Swapping side chains on a nanobody against a plant epimerase/dehydratase

The starting design is a 125-residue nanobody that rests mainly through its CDR2 and CDR3 loops on an NAD-dependent epimerase/dehydratase domain-containing protein from flowering plants (Mesangiospermae). All structures and binding outcomes here are computer predictions, not measurements.

Target sequence: MSKVCVTGAAGYIASWLVKKLLERGCTVHGTLRNLGDEKKAGLLRGLPGAAERLVLFEADIYDAASFEPAIQGCEFVFLVATPLQHNSGSSKVTTH

Starting nanobody: QVQLQESGGGLVQPGGSLRLSCAASGLTYSSQVMGWFRQAPGKEREFVAMIFWSVGIADYADSVKGRFTISRDNGKNTVYLQMDSLKPEDTAVYYCAATGGILNGDFGPESYASWGQGTQVTVSS

Here is the predicted structure of the unmutated complex.
């Protein structure tokens, strides 16, 4: 199975992508600014398949080197910005 | 520089099908998502479908789910939109788009850096 990194994993787009990757059986490395943020980390750890295949890393967008542990061994890296600019705004999210 | 060229539009009767193609050149690792948008006269450009190029994960607007399918062919740098069960409401200019950097928090048109010139789809009896 592919190993994939998703930055800003608790963001709206990123958490949707993490969910889809876990559903496909991928191992997912997700980054958060603060692993101690129980709301964001709990959201991700509660996704189906996360207990087995999701690994969370702390990384800071102002320190590019902080991402190296999360990227190691990954076939793909998805760079996703956080926070979401339009929490309610995308019509595409209504399909959720 | 990413360049996108749509083709496959045309006139079709309600219930008919069309397959749109988007030939891409100059794609980079920053081109993480390819998408289709449409714009009817007097309306804002709206999201239709998107696909993550590398992994093939896709999502759709509610109005086209079950009728439209986005796909890609990595070997030809081409994205397709199969449109089945077409309705008059699907009449619009269809645009192909590609992201050019870090993904923003939604899949709206603001997230896409490169755009094709569009292809007209007209569904009329």
């Amino acid at each position: 199975m592919s190993k994939v990194c998703v930055t800003g994993a608790a963001g709206y787009i990123a958490s949707w992508l993490v969910k889809k990757l876990l559903e496909r059986g991928c191992t997912v490395h997700g980054t958060l600014r603060n692993l101690g943020d129980e709301k964001k980390a709990g959201l991700l750890r509660g996704l189906p398949g996360a207990a087995e295949r999701l690994v969370l890393f702390e990384a800071d967008i102002y320190d590019a080197a902080s991402f190296e542990p999360a990227i190691q061994g990954c076939e793909f890296v998805f760079l996703v910005a956080t926070p979401l600019q339009h929490n309610s705004g995308s019509s595409k999210v209504t399909t959720h | 520089q990413v360049q996108l060229q749509e083709s496959g539009g045309g006139l079709v009767q309600p219930g008919g099908s069309l397959r749109l193609s988007c030939a891409a050149s100059g794609l980079t690792y920053s081109s993480q998502v390819m998408g289709w948008f449409r714009q009817a006269p007097g309306k804002e450009r709206e999201f239709v479908a998107m696909i993550f190029w590398s992994v093939g994960i896709a999502d759709y607007a509610d109005s086209v789910k079950g009728r439209f399918t986005i796909s890609r062919d990595n070997g030809k740098n081409t994205v397709y939109l199969q449109m089945d069960s077409l309705k008059p409401e699907d009449t619009a200019v269809y645009y192909c788009a590609a992201t050019g950097g870090i993904l923003n928090g939604d899949f709206g048109p603001e997230s896409y850096a490169s755009w094709g010139q569009g292809t007209q789809v007209t569904v009329s009896s």

Numbering runs sequentially along each chain, without an antibody scheme. In CDR2, Phe52, Ser54, Val55, Ile57 and Asp59 cover a largely hydrophobic patch formed by the target's helix (Trp16, Leu17, Lys20, Leu21, Arg24) and strand (Phe76, Phe78). In CDR3, Ile102 and Leu103 lie along target residues Leu79 to Ala81, and Phe107 meets target Ile13 and Trp16. From CDR1, Gln32 hydrogen-bonds to the backbone of target Leu79. Each variant is built on the current lead, the best design so far, and compared with it.

1. What would you expect F52P, V55I and L103I to do to binding? They are predicted to weaken it greatly, and no reliable pose emerges. Phe52 normally fills the space among target Trp16, Leu17 and Phe78. The swaps beside target Phe78 at 55 and Val80 at 103 are conservative, so trading that ring for a small, backbone-constraining proline is the likeliest cause.

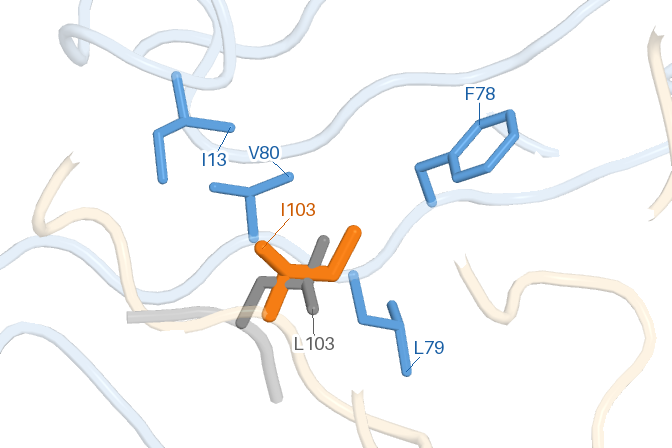
L103I near target Ile13, Phe78, Leu79 and Val80, with the old side chain gray, the new one orange and target residues blue. Throughout, dashed lines are the polar contacts of just the one model drawn; the description keeps to bonds found in a majority of the models.

2. Is a variant with L103G and F107P a better or worse one to order? Far worse, by prediction, with no dependable pose. Glycine has no side chain to replace Leu103 against target Val80, and proline cannot match the reach of Phe107 toward target Ile13 and Trp16. Both may also distort CDR3.

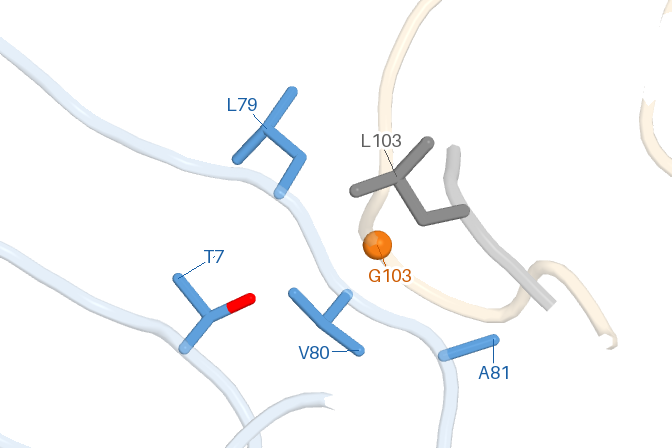
L103G, laid onto the earlier pose, near target Leu79, Val80 and Ala81.

3. True or false: I57M, D59L and D106F change binding very little. False; predicted binding falls sharply and the pose becomes uncertain. In the current lead, Ile57 lies along the target helix from Trp16 to Arg24, Asp59 touches Trp16, and Asp106 only grazes the target. A floppier methionine may fit less well, or greasy replacements for the aspartates may unsettle the loops.

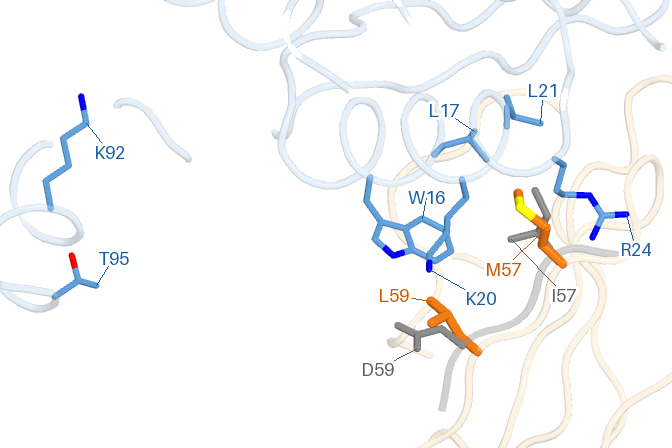
I57M and D59L near target Trp16, Leu17, Lys20, Leu21 and Arg24.

4. How might I102S and L103I affect binding? They are expected to weaken it, and no convincing pose is found. Ile102 sits against target Leu79, Val80 and Ala81, a nonpolar stretch that small, polar serine would cover poorly. The neighboring swap at 103 prevents firm blame.

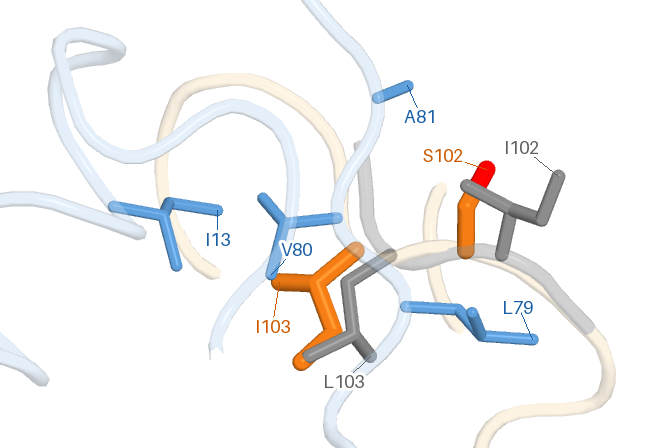
I102S and L103I, laid onto the earlier pose, near target Ile13, Leu79, Val80 and Ala81.

5. Would Q32Y, L103I and G105Q bind better or worse? Better, in the model, and this variant becomes the current lead. Where Gly105 hardly reached the target, Gln105 hydrogen-bonds to the backbone of target Gly8, Tyr12, Ile13 and Ala14 and touches Gly11, Val80 and Pro83. An amide both donates and accepts hydrogen bonds, which suits exposed backbone. Ile103 keeps the main-chain pairing with target Leu79 and Ala81 and adds Phe78. The pose shifts, Tyr32 loses the bond Gln32 made, and Ile102 and Phe107 shed some packing. Gln105 looks like the main gain, though it is not tested alone.

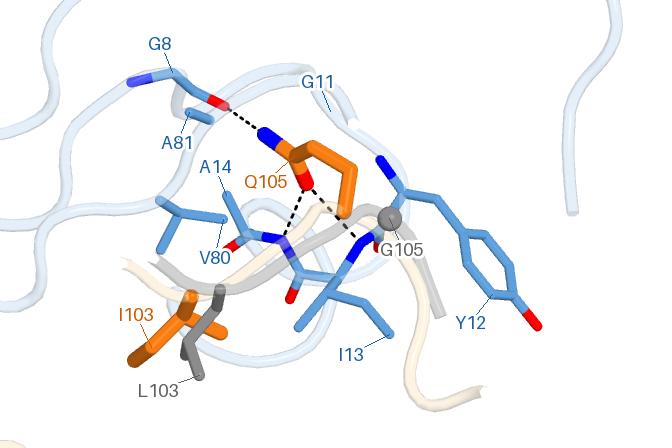
G105Q and L103I near target Gly8, Gly11 to Ala14, Val80 and Ala81.

6. True or false: A58M and I102W make little difference to binding. True, as computed, so the current lead stays. Trp102 covers target Leu79 and Val80 as well as the Ala81 that Ile102 touches, while position 58 only brushes target Trp16 either way. There seems to be room for a large ring at 102, but the wider contact brings no evident reward.

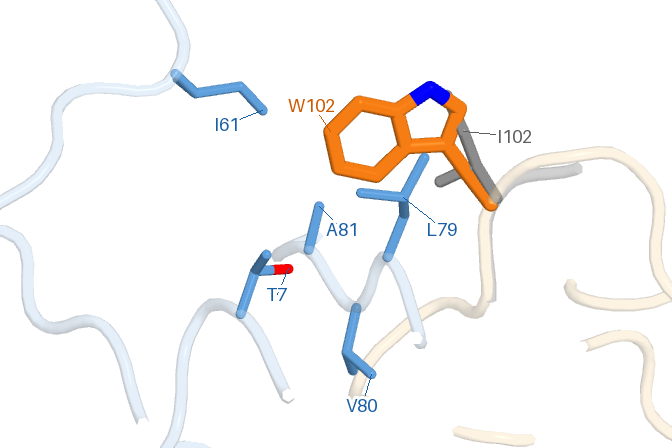
I102W near target Leu79, Val80 and Ala81.

7. What should F52Y, I102L and Q105L do to binding? The prediction is a large loss, with no trustworthy pose. Leucine's side chain cannot make the hydrogen bonds that Gln105 offers the target backbone, and Tyr52 adds a hydroxyl to a hydrophobic site. Either could matter more than the mild swap at 102, beside target Ala81.

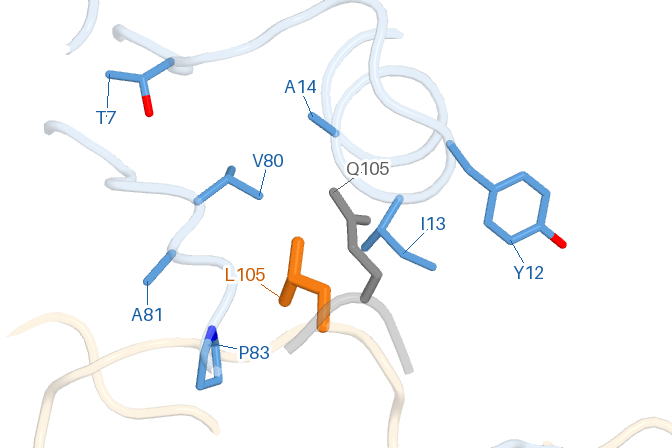
Q105L near target Tyr12, Ile13, Ala14, Val80 and Ala81.

8. If you ordered D59E, D106Q and F107G, would binding rise or fall? It is predicted to rise, and the variant takes over as the current lead. The longer Glu59 keeps its contact with target Trp16 and adds a hydrogen bond to it. Gln105 gains a main-chain bond to target Ile13. Gln106, like the aspartate before it, only skims Ile13, and Gly107 gives up the phenylalanine's packing there. Removing that ring may let CDR3 settle, but the contributions cannot be separated.

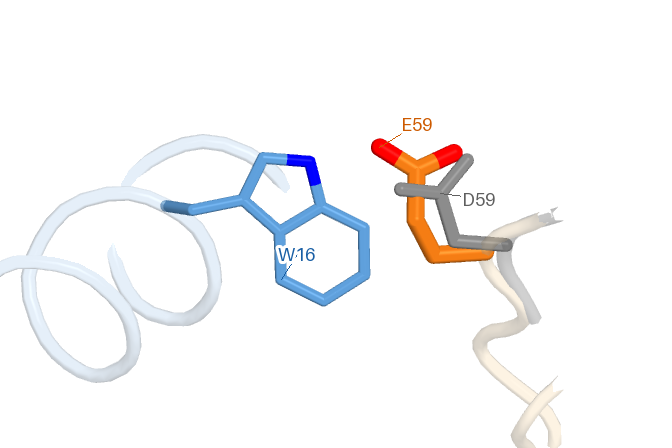
D59E beside target Trp16.

9. True or false: Y32Q, E59D and Q105G leave binding much as it is. False; modelled binding deteriorates badly and the pose moves. Gly105 keeps only a main-chain bond to target Ile13, losing the glutamine's network from Gly8 to Ala14. Asp59 drops the hydrogen bond to target Trp16. Gln32 regains its bond to target Leu79, evidently without making up the loss.

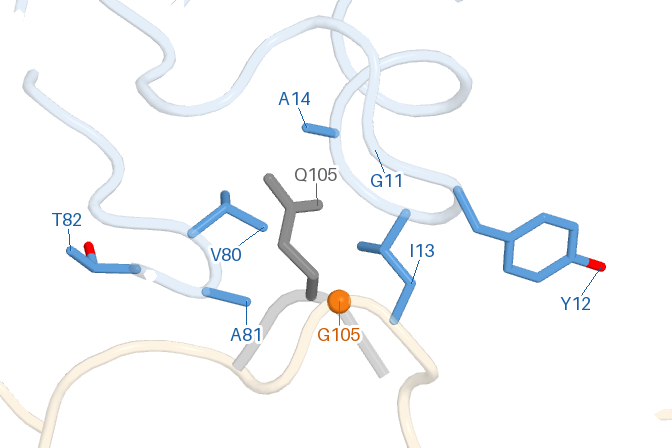
Q105G near target Gly11 to Ala14, Val80 and Ala81.

10. What do you expect from E59D with G107L? Stronger predicted binding, which makes this the current lead. Leu107 packs against target Ile13, which glycine scarcely reached, plausibly a good match between aliphatic side chains. Asp59 still touches target Trp16 without the hydrogen bond. That bond therefore seems dispensable, pointing to position 105 or 32 for the previous variant's decline.

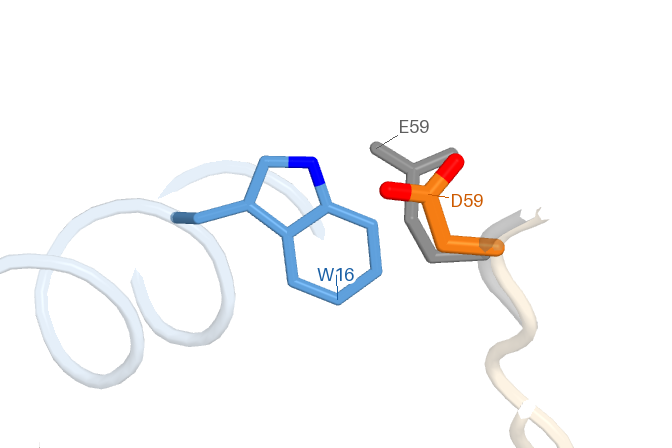
E59D beside target Trp16.

11. Does a variant carrying S54T, I103V and N104D bind better or worse? Much worse, according to the prediction. Thr54 keeps the contact with target Phe76, but CDR3 shifts. Val103 touches target Pro83 and loses the isoleucine's hold on Phe78 through Ala81. Asp104 moves from target Pro83 to bond with the backbone of Tyr12, Ile13 and Ala14, while Gln105 loses Gly8, Gly11 and Tyr12. The new bonds appear to be a poor exchange for the old arrangement.

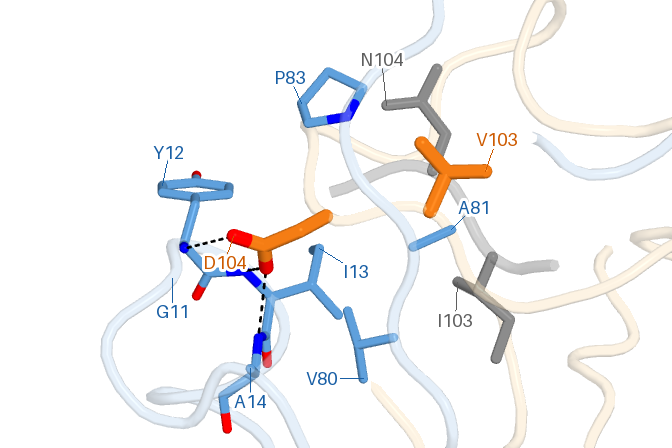
N104D and I103V, with the old binder laid onto the new pose, near target Gly11 to Ala14, Val80, Ala81 and Pro83.

12. True or false: F52I, S54N and G56L hardly alter binding. False; computed binding drops steeply. Ile52 still touches target Trp16, Leu17 and Phe78, Asn54 still meets Phe76, and position 56 remains at the edge of Arg24. These contacts do not explain the drop, though isoleucine may fill an aromatic site less well, and the loop may need glycine's flexibility.

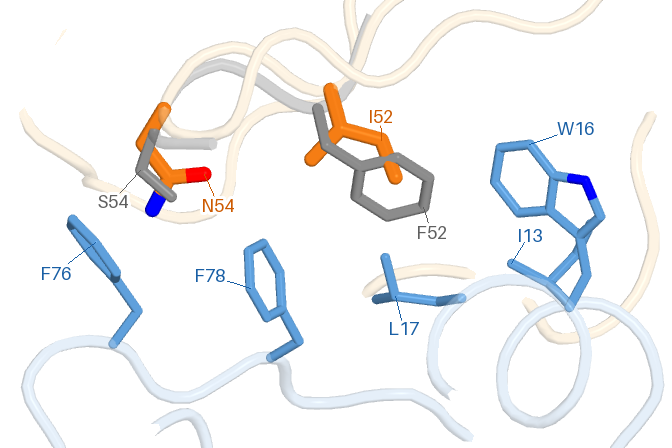
F52I and S54N near target Trp16, Leu17, Phe76 and Phe78.

13. What effect might S30G and F52Y have? Binding is predicted to be far weaker. Gly30 loses the serine's contact with target Phe76, while Tyr52 keeps the same neighbors as phenylalanine. Both variants containing Tyr52 fare poorly, which suggests that its hydroxyl is unwelcome there, although neither isolates it.

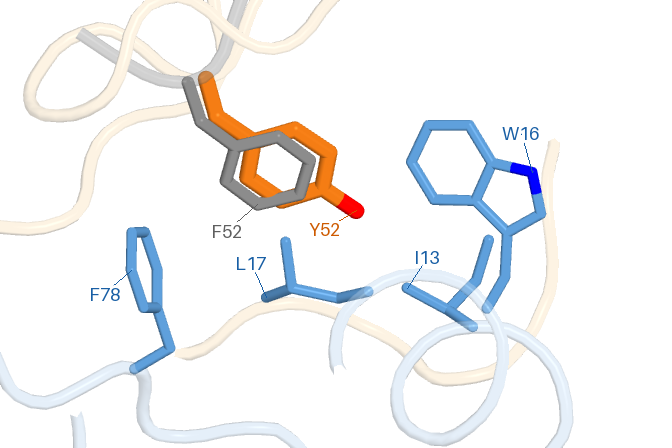
F52Y near target Trp16, Leu17 and Phe78.

14. Would Y29S with W53R be a better or worse binder to order? A better one, by the model's reckoning, and it becomes the current lead. Neither position touches the target steadily before or after, so the benefit is probably indirect. With these bulky aromatics replaced, Tyr32 packs against target Phe78 and Leu79 and bonds to the Leu79 backbone. Some contacts from binder Ser31, Asn104 and Gln105 are lost along the way.

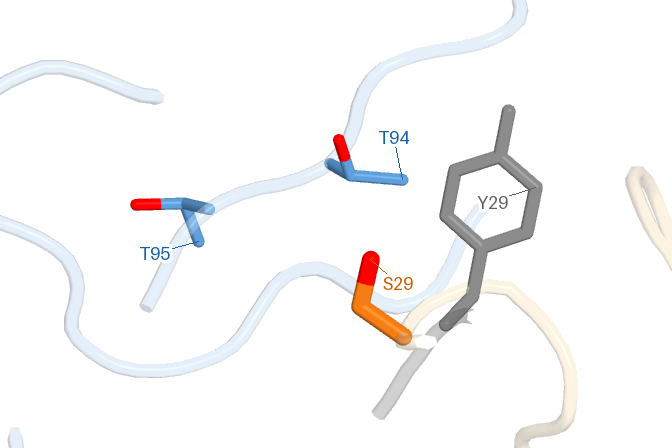
Y29S, shown with target Thr94 and Thr95.

15. True or false: G101I and I103T have little effect on binding. False; expected binding falls a long way as the pose shifts. Ile101 finds no steady contact, and the smaller, polar Thr103 loses the main-chain pairing with target Leu79 and Ala81 and the packing on Val80. Tyr32 also lets go of the target strand. New contacts from binder Ile102 and Asn104 do not appear to compensate.

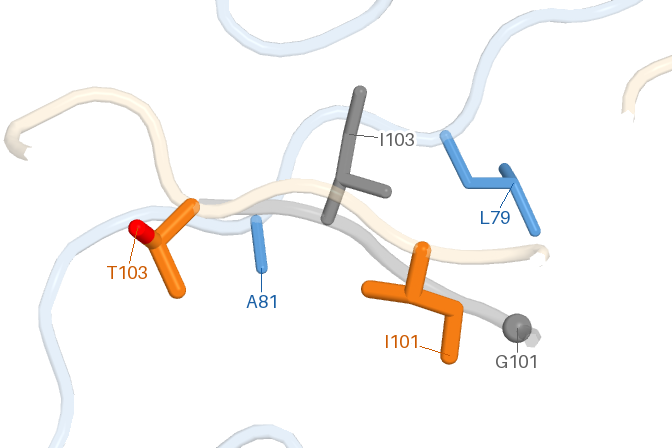
I103T and G101I, with the old binder laid onto the new pose, near target Leu79 and Ala81.

16. How would S29Y, Y32Q and Q105G change binding? They are predicted to weaken it severely. Tyr29 makes no steady contact, and Gln32 keeps the bond to target Leu79 but lacks the ring's packing. Gly105 again retains only its main-chain bond to target Ile13, and Ile103 loses target Val80. This supports a role for Gln105 and Tyr32 without separating them.

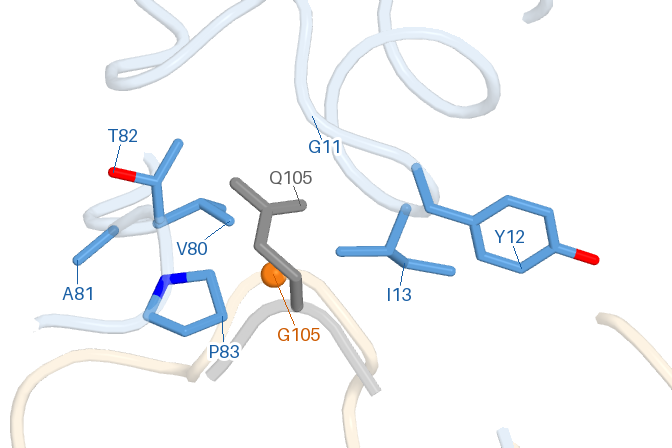
Q105G near target Gly11, Tyr12, Ile13, Val80 and Ala81.

17. Should Y32M, S54F and G56E give a better or worse binder? A far worse one, as modelled. Met32 keeps target Phe78 but loses Leu79, and Phe54 touches Phe76 as serine did. Glu56 forms a backbone hydrogen bond with target Arg24, while Val55 loses its own bond to Arg24 and its packing on Phe76 and Phe78. The larger side chains may be prying CDR2 off the strand.

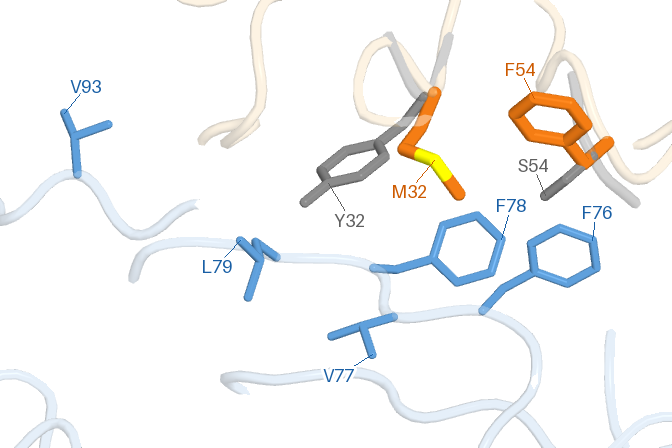
Y32M and S54F near target Phe76 to Leu79.

18. True or false: S29N, F52Q and N104F barely affect binding. False; predicted binding is much poorer, with no reliable pose. In the current lead, Ser29 has no steady contact and Asn104 only brushes target Ile13, Val80 and Ala81. Putting polar glutamine into the hydrophobic site of Phe52 is the obvious suspect, though a ring at 104 could also crowd CDR3.

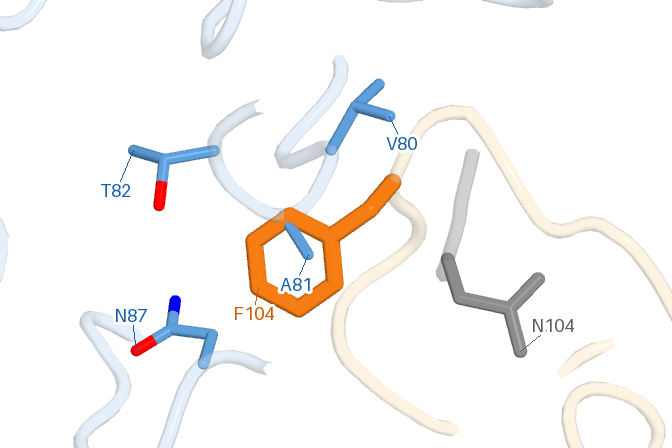
N104F, laid onto the earlier pose, near target Val80, Ala81 and Thr82.

19. What would S29I, S54N and A58G do to binding? They are expected to reduce it greatly, and no pose is found with confidence. Of the replaced residues, only Ser54 has a firm contact, with target Phe76, so the cause is unclear. Every variant that enlarges 54 does badly, though always alongside other swaps.

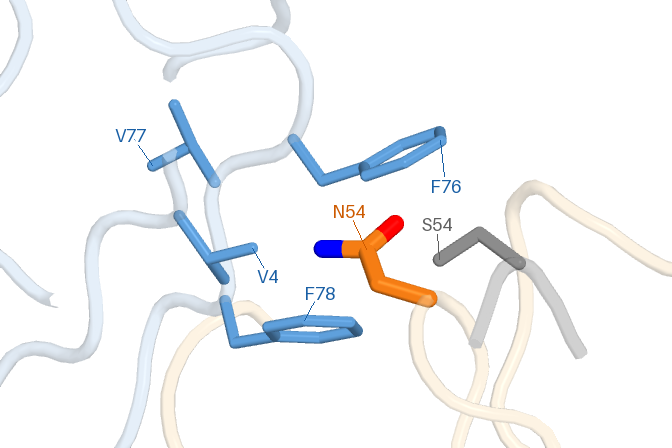
S54N, laid onto the earlier pose, near target Phe76, Val77 and Phe78.

The best design overall is variant 14, which carries Y29S, Q32Y, W53R, L103I, G105Q, D106Q and F107L. It has a confidently modelled interface and is predicted to bind far better than the start.

Final nanobody: QVQLQESGGGLVQPGGSLRLSCAASGLTSSSYVMGWFRQAPGKEREFVAMIFRSVGIADYADSVKGRFTISRDNGKNTVYLQMDSLKPEDTAVYYCAATGGIINQQLGPESYASWGQGTQVTVSS

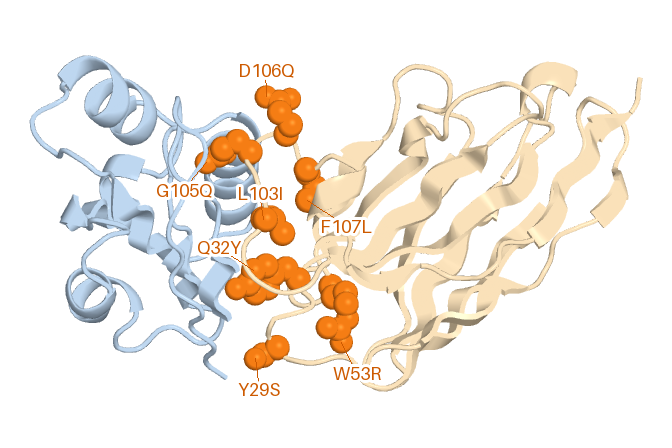
The final complex, with the target pale blue, the binder pale orange and side chains that differ from the start as orange spheres.

So what does this target want from a binder? The predictions favor hydrophobic cover for its helix and strand: Phe52 among target Trp16, Leu17 and Phe78, with Val55 and Ile57 extending to Leu21 and Arg24, Met50 and Asp59 against Trp16, and a small Ser54 beside Phe76. They also favor hydrogen bonds to its exposed backbone, with Gln105 reaching the Gly8 to Ala14 stretch, Ile103 pairing with Leu79 and Ala81, and Tyr32 both bonding and packing at Leu79. Nonpolar side chains at binder positions 102 and 107 complete the interface, while polar ones at 29 and 53 seem to help indirectly.

Because the swaps come in groups, the cautions are inferences. The predictions argue against replacing Phe52 or Gln105, shrinking position 103, enlarging 54 or 56, and introducing proline at the contact positions tried. New contacts that displace the existing CDR3 pairing are not favored either.